The target is Prp, a ribosomal processing cysteine protease from Bacillota. The site on it brings together a strand and turn from L8 to I13, a helix carrying Q85, Y88 and R89, and a strand bearing the charged R105, E106 and E108.

Target sequence: MTKVRFFLSAQGIHGFEIKDHSGYADHGQDIVCAAISALGQTAVIGLTEVLGMDCSVDIRDAYLACYLPKEMAPAVWEHSQTLLQTLYRGLTAIQAEYPDYLRIREVEQR

The binder is a nanobody, numbered sequentially along its chain rather than by an antibody scheme.

Starting sequence: QVQLQESGGGLVQAGGSLRLSCAASGNISNLPRNGWYRQAPGKEREFVAAINSDGETTYADSVKGRFTISRDNAKNTVYLQMNSLKPEDTAVYYCASIVLNYWGQGTQVTVSS

Folding the sequences together gives this model.
């Protein structure tokens, strides 16, 4: 089961973590893992390459995490939130089709 | 689309109690996490309390033991019971689901000394 965490504060979404394989099928044939990975990596591209943000990114086997920098222009923050909320909804759509293979949680960041 | 509407704010003396309500236009049990946030004049908005879909609750340290969040799915409403209120609790209180970008308009809570 893939486990997703979104890290929140009162100001919005500060990052996400996607870990573990879905367990839907074997490696190379797991369409659930492929869909989750495509969404997660696209979000990282949007944040780092399109928005030019200096995010903390950690990519390893069955592990992807991305954390926003602490300081940025207000307009860049707003764009990042649209992107991260889109990621959340996309992952929720996958979870609706494959509820046993993806779990999404929200964690309050201090 | 879900719309959130807060109510129950007002003026109360220190040591008093208030119960805030957050009514949803859609099924509130479908929201993954319902949170209360507050903003005092001249300060950044801060976390107060949240309840997730499985009923797990989280509180800011400043309100633990005084505030209780609950959800009534039959009434489609999230509550914040605020006891032992202090002047420092004076703020506009917002109900929200941050990841879905659903916010209420806010309700004023004023605690007089």
């Amino acid at each position: 089961m893939t486990k997703v965490r979104f890290f929140l504060s009162a100001q919005g979404i500060h990052g996400f973590e996607i870990k573990d394989h879905s367990g839907y099928a074997d490696h190379g044939q797991d369409i659930v893992c492929a869909a989750i990975s495509a969404l997660g990596q696209t979000a990282v591209i949007g944040l780092t390459e399109v928005l030019g943000m200096d995010c903390s990114v950690d990519i390893r086997d069955a592990y992807l995490a991305c954390y926003l920098p602490k300081e940025m222009a207000p307009a860049v923050w707003e764009h990042s939130q649209t992107l991260l909320q889109t990621l959340y909804r996309g992952l929720t759509a996958i979870q609706a089709e494959y509820p046993d293979y993806l779990r999404i949680r929200e964690v309050e960041q201090r | 689309q879900v719309q959130l509407q807060e109510s129950g704010g007002g003026l109360v003396q220190a040591g008093g109690s208030l119960r805030l309500s957050c009514a949803a236009s859609g099924n509130i049990s479908n929201l993954p996490r319902n949170g209360w946030y507050r903003q005092a004049p001249g300060k950044e908005r801060e976390f107060v309390a949240a309840i997730n879909s499985d009923g797990e609750t989280t509180y800011a340290d400043s309100v633990k033991g005084r505030f209780t969040i609950s959800r009534d799915n039959a009434k489609n409403t999230v509550y914040l019971q605020m006891n032992s209120l202090k002047p420092e609790d004076t703020a506009v209180y917002y109900c929200a689901s941050i990841v879905l970008n659903y916010w209420g308009q806010g309700t004023q809570v004023t605690v007089s000394s």

Every structure and outcome here is computed, and no experiment backs them. Each mutant is built on the incumbent, the best design so far. Edited positions are always the binder's, and the residues they touch are the target's.

We begin with P32->H in CDR1 and I98->H in CDR3. P32 rests against the target's Y88 and E106, and I98 against L8 and G12. The predicted effect is strongly negative. H32 only grazes the target, while H98 hydrogen-bonds to the S9 backbone but leaves L8. A polar ring may be a poor substitute for aliphatic contact with that leucine.

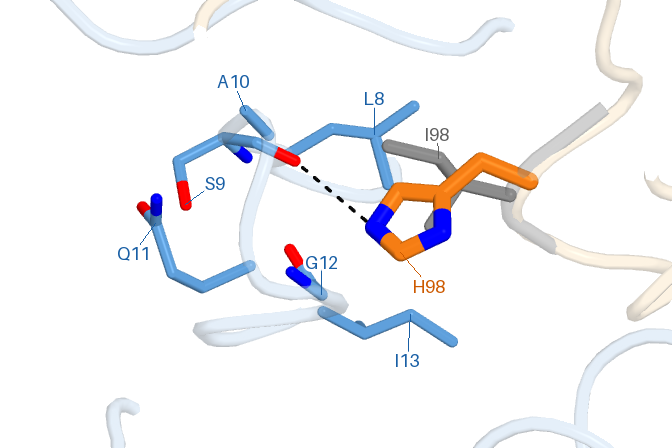
I98->H beside target residues L8 to I13, with the old side chain gray, the new one orange and the target blue. Throughout, dashed lines are the polar contacts of just the one model drawn; only those that persist from model to model count as bonds in the text.

Next, P32->L again replaces the proline on Y88 and E106, and R33->H replaces an arginine that pairs with E108 and hydrogen-bonds to the E106 backbone. The predicted effect is neutral, and the incumbent stays. L32 moves to T92, and H33 simply leans on E106. Either the arginine's polar contacts matter little, or the leucine compensates.

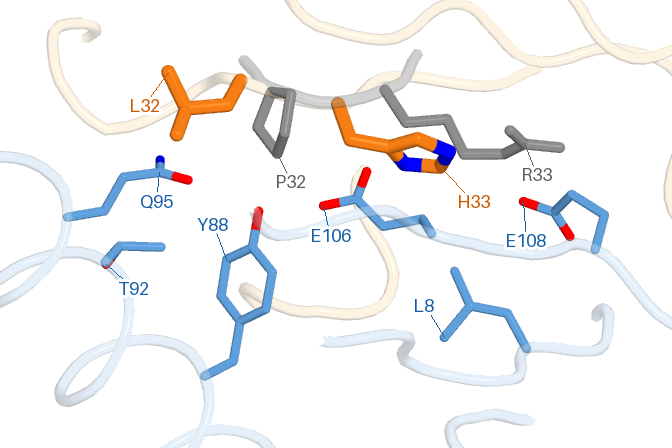
P32->L and R33->H with the target's Y88, T92, E106 and E108.

D54->T, in CDR2, removes a salt bridge to R105, and Y102->F, in CDR3, removes the hydroxyl from a tyrosine hydrogen-bonded to R89. This pair is expected to hurt. T54 finds no lasting partner and F102 hardly reaches R89, so the likely cost is leaving these target arginines without their polar partners.

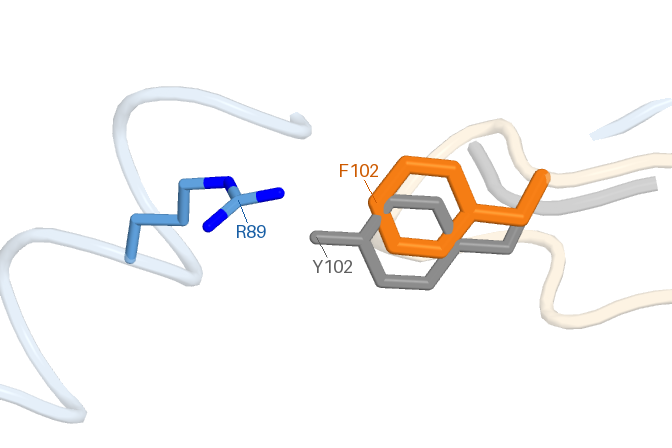
Y102->F beside the target's R89.

Now Y102->F, giving up the same bond to R89, comes with V99->P. This CDR3 valine nestles among L8, I13, Y88 and E106. The predicted effect is negative. P99 keeps the hydrophobic neighbors and gains a backbone bond to Q85, but loses E106, and F102 has no stable contact. The binder's R33 and framework R45 also lose hydrogen bonds, suggesting that the nanobody sits less snugly.

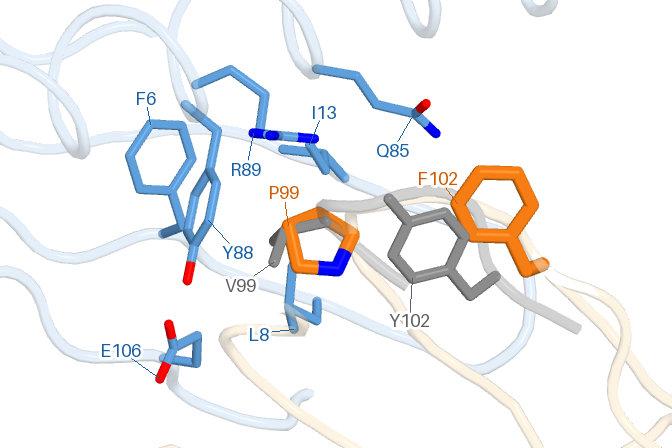
V99->P and Y102->F with the target's L8, I13, Q85, Y88 and R89.

Staying in CDR3, we try L100->N and Y102->W. L100 lies against Y88 and R89, bonding to R89 through its backbone, and Y102 also bonds to R89. The edits are expected to help, and this mutant becomes the incumbent. N100 stays on Y88 and hydrogen-bonds to R89, W102 brushes R89, and the binder's V99 now reaches F6. A small amide plausibly suits the arginine better than leucine does, though the credit cannot be divided.

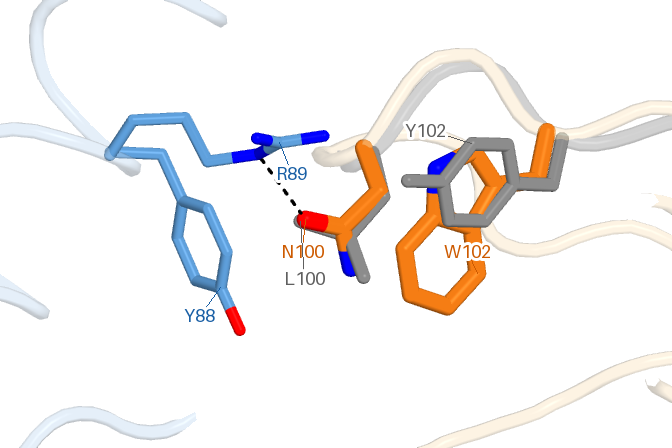
L100->N and Y102->W with the target's Y88 and R89.

V99->Y and N100->F put aromatic rings in place of the valine in the pocket formed by F6, L8, I13, Y88 and E106, and of the asparagine bonded to R89. The predicted effect is sharply negative. No reliable binding position emerges, so crowding by the rings is only a guess.

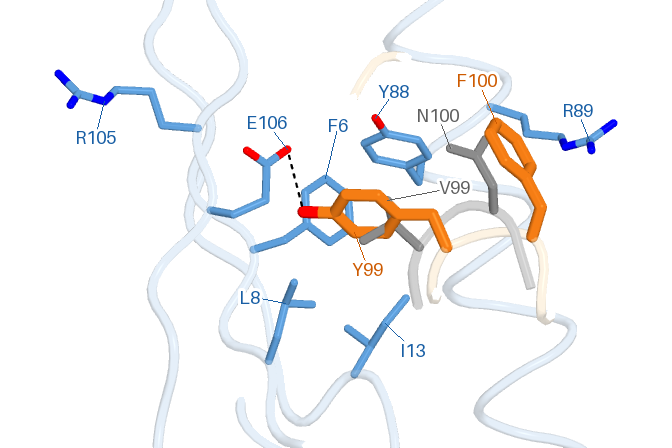
V99->Y and N100->F with the target's F6, L8, I13, Y88 and R89.

The next mutant carries I98->T and V99->F. I98 touches L8 and G12, with a backbone bond to Q85, and V99 occupies its pocket. We expect this to hurt badly. F99 keeps the valine's neighbors, but T98 only skims L8 and Q85, and the binder's R45 loses its bonds to A10 and Q11. The ring may be accommodated at the expense of the surrounding fit.

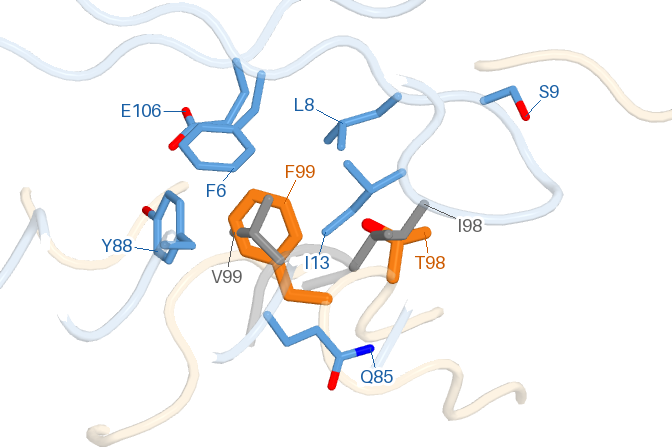
I98->T and V99->F with the target's F6, L8, I13, Q85 and Y88.

With I98->Q and N100->W, we change the isoleucine on L8 and G12 and the asparagine on Y88 and R89. Here the predicted effect is large and negative. Q98 adds hydrogen bonds to the S9 and G12 backbone, while W100 covers Y88 and R89 without the hydrogen bond. The binder's V99 loses F6 and I13, so its larger neighbors may be lifting it from the pocket.

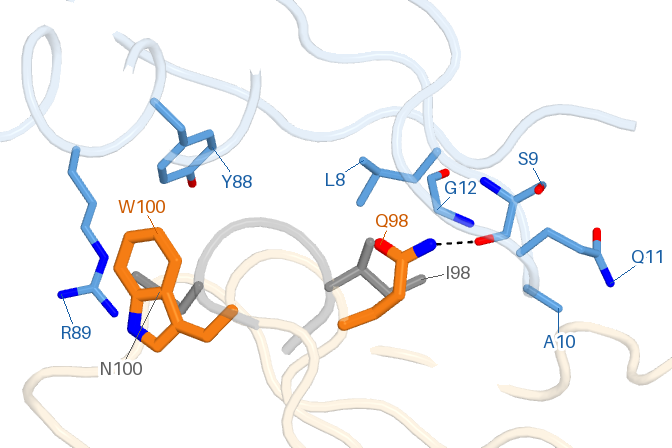
I98->Q and N100->W with the target's L8, S9, G12, Y88 and R89.

N100->A trims away the amide that meets Y88 and R89, and N101->R lengthens a CDR3 residue resting on Q85. Together they are expected to hurt considerably. R101 makes a salt bridge with E78, but the nanobody shifts: A100 is left grazing A10, and the binder's R45 loses its bonds to the turn. The new charge pair apparently cannot repay the disruption.

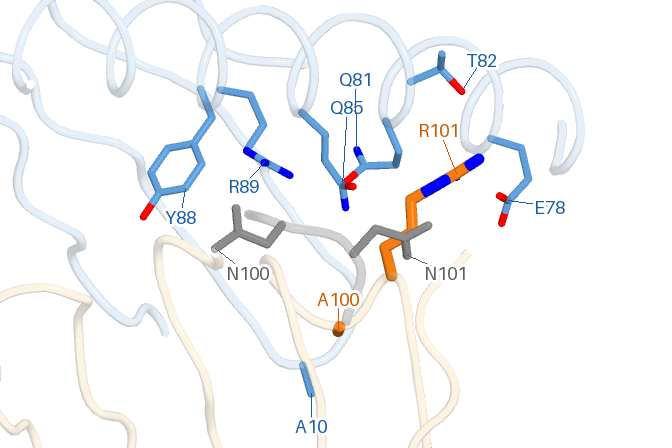
N100->A and N101->R with the target's A10, E78, Q85, Y88 and R89.

We return to V99->Y in the pocket, this time with W102->D, replacing a tryptophan in light contact with R89. The predicted effect is heavily negative, with no dependable placement of the binder. An acid near an arginine sounds attractive, but it does not rescue this mutant, perhaps because tyrosine is too large at 99.

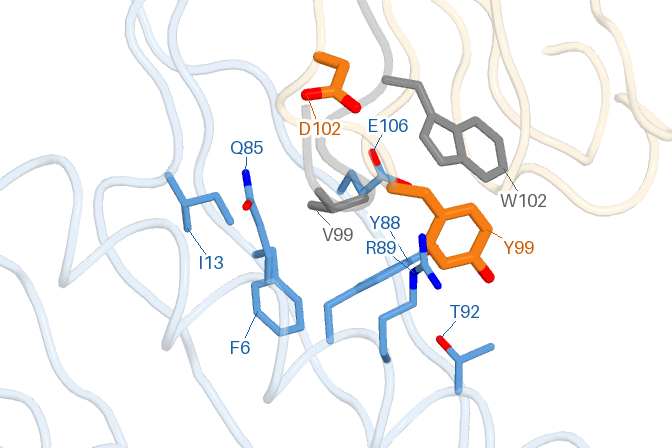
V99->Y and W102->D, laid onto the earlier design's pose, with the target's F6, I13, Y88 and R89.

V99->I adds a single carbon in the pocket, and N101->Y places a ring where asparagine meets Q85. These edits are expected to hurt a great deal. Both new residues touch Q85, but I99 loses F6 and E106, the binder's I98 leaves L8, and its R45 loses its bonds to the turn. Even slight extra bulk may unseat the loop, although the tyrosine could equally be responsible.

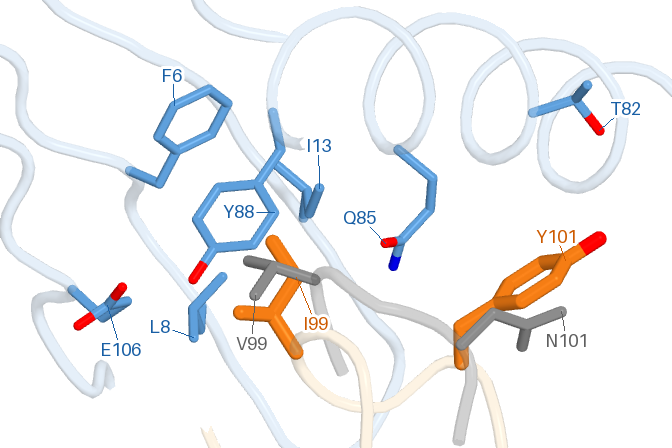
V99->I and N101->Y with the target's L8, I13, Q85 and Y88.

V99->H, at the same pocket, is paired with N101->Y beside Q85. The predicted effect is again strongly negative. The complex has no trustworthy arrangement to inspect, but a polar ring would seem ill suited to sitting among L8, I13 and Y88.

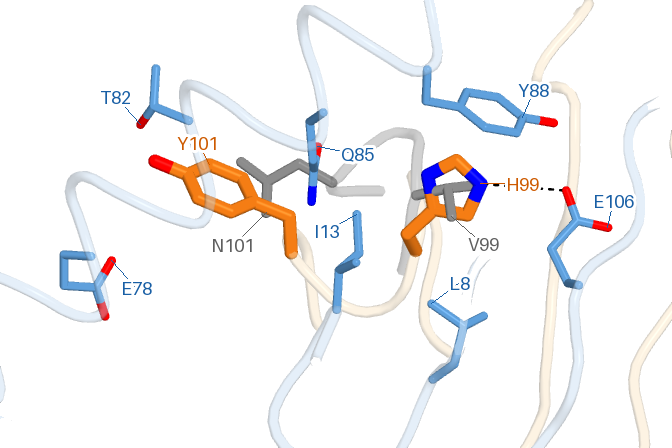
V99->H and N101->Y with the target's L8, I13, Q85 and Y88.

Now consider P32->N and I98->V. In the incumbent, P32 has no persistent contact, while I98 touches L8 and G12 and bonds to Q85 through its backbone. The predicted effect is positive, and both edits are carried forward. N32 hydrogen-bonds to Y88, and V98 keeps L8 and G12, though not the Q85 bond. The gain may come from putting an idle position to work while preserving hydrophobic contact with the strand.

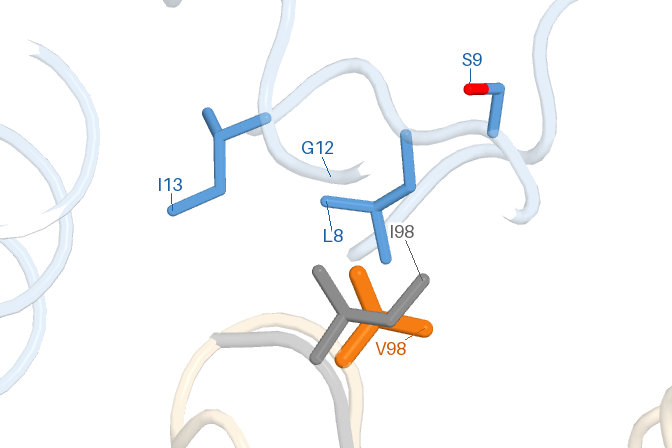
I98->V with the target's L8, S9, G12 and I13.

V98->E brings a charge to the position on L8 and G12, and W102->F shrinks the ring that brushes R89. This is expected to hurt severely. No credible binding geometry is found. A carboxylate against leucine is a likely problem, in keeping with the other polar replacements at 98.

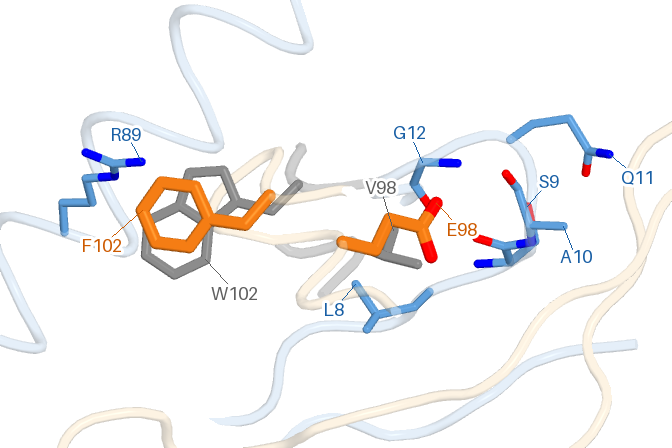
V98->E and W102->F with the target's L8, G12 and R89.

Then come R33->S and D54->S, replacing the salt-bridge partners of E108 and R105, respectively. The predicted effect is negative. S33 still holds E106, using its backbone, but S54 makes no lasting contact, and added packing elsewhere does not compensate. Since an earlier mutant lost R33 without penalty, the missing aspartate is the likelier cause.

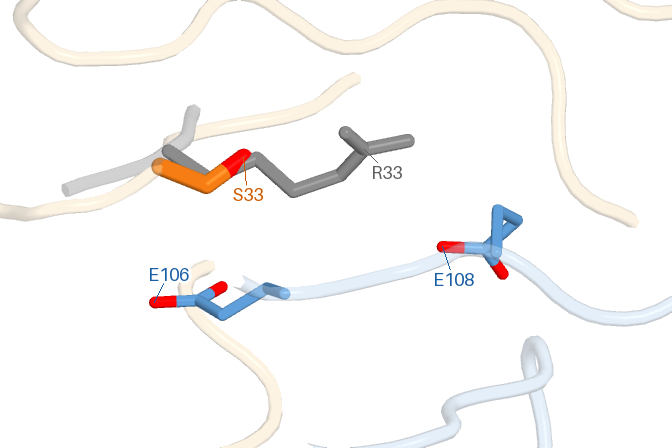
R33->S with the target's E106 and E108.

N32->D and N100->K put charges in place of the amides bonded to Y88 and R89, respectively. We expect the pair to hurt greatly. D32 loses steady contact, and K100 lies against Y88 and R89 without the hydrogen bond. Repulsion is a reasonable explanation, with the aspartate near the target's E106 and the lysine beside its R89.

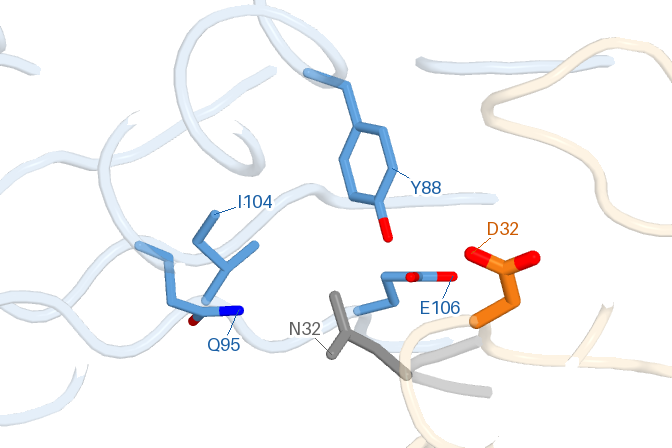
N32->D with the target's Y88, Q95, I104 and E106.

T58->D changes a CDR2 residue with no regular target contact, and V99->A shortens the valine among L8, I13, Y88 and E106. This combination is expected to help, giving a new incumbent. D58 forms a salt bridge with the target's terminal R110, which the binder's F47 and Y59 now also engage. A99 keeps L8 and Y88, and N32 gains a bond to Q95. Recruiting R110 probably matters, though the alanine may also let the loop settle.

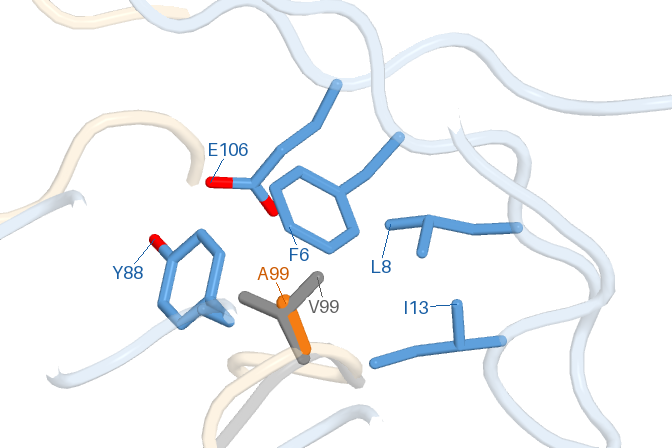
V99->A with the target's F6, L8, I13, Y88 and E106.

Y59->Q alters a CDR2 residue whose backbone bonds to R110, and A99->G removes the methyl group on L8 and Y88. The predicted effect is negative. Q59 preserves the backbone bond, but G99 only skims the pocket, and the binder's N100 no longer rests against R89. Glycine probably leaves too little packing and too much flexibility.

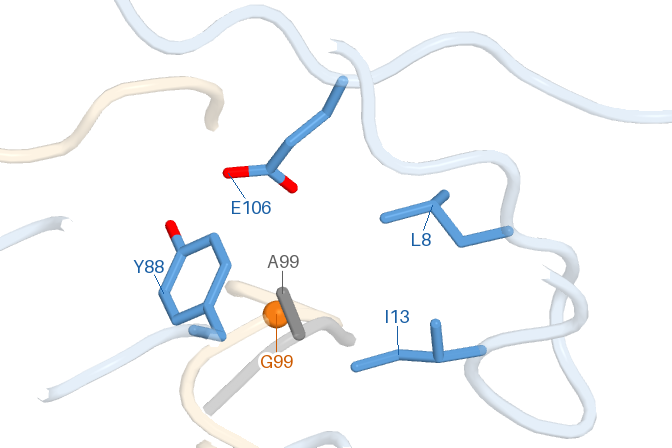
A99->G with the target's L8, I13, Y88 and E106.

The best design overall therefore carries P32->N, T58->D, I98->V, V99->A, L100->N and Y102->W. Its modelled interface is well defined, and its predicted improvement over the start is large.

Final sequence: QVQLQESGGGLVQAGGSLRLSCAASGNISNLNRNGWYRQAPGKEREFVAAINSDGETDYADSVKGRFTISRDNAKNTVYLQMNSLKPEDTAVYYCASVANNWWGQGTQVTVSS

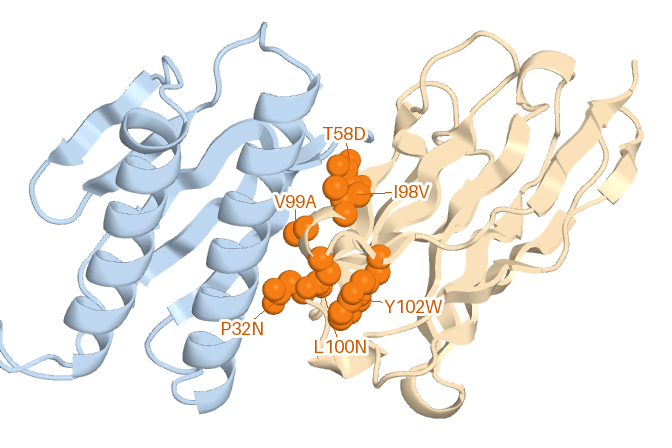
The final complex, with the target pale blue, the binder pale orange and side chains that differ from the start as orange spheres.

So what does this target want? Because the edits come in pairs, individual preferences remain inferences. At the center, the predictions favor compact hydrophobic side chains: valine at binder position 98 against L8 and G12, and alanine at 99 against L8 and Y88. Along the target's helix they favor neutral amides, with the binder's N32 bonding to Y88 and Q95, N100 to R89, and N101 resting on Q85, while W102 lies against R89. They favor aspartates at 54 and 58, facing the target's R105 and R110. Around these, the binder's R33 holds E106, and its framework Y37, R45 and F47 support the interface at A10, Q11 and E108.

The predictions disfavor polar residues at 98, glycine or anything bulkier than valine at 99, rings or lysine at 100, large residues at 101, and an acid at 32. Above all, they favor keeping CDR3 compactly seated, since new hydrogen bonds or salt bridges do not appear to repay a disturbed fit.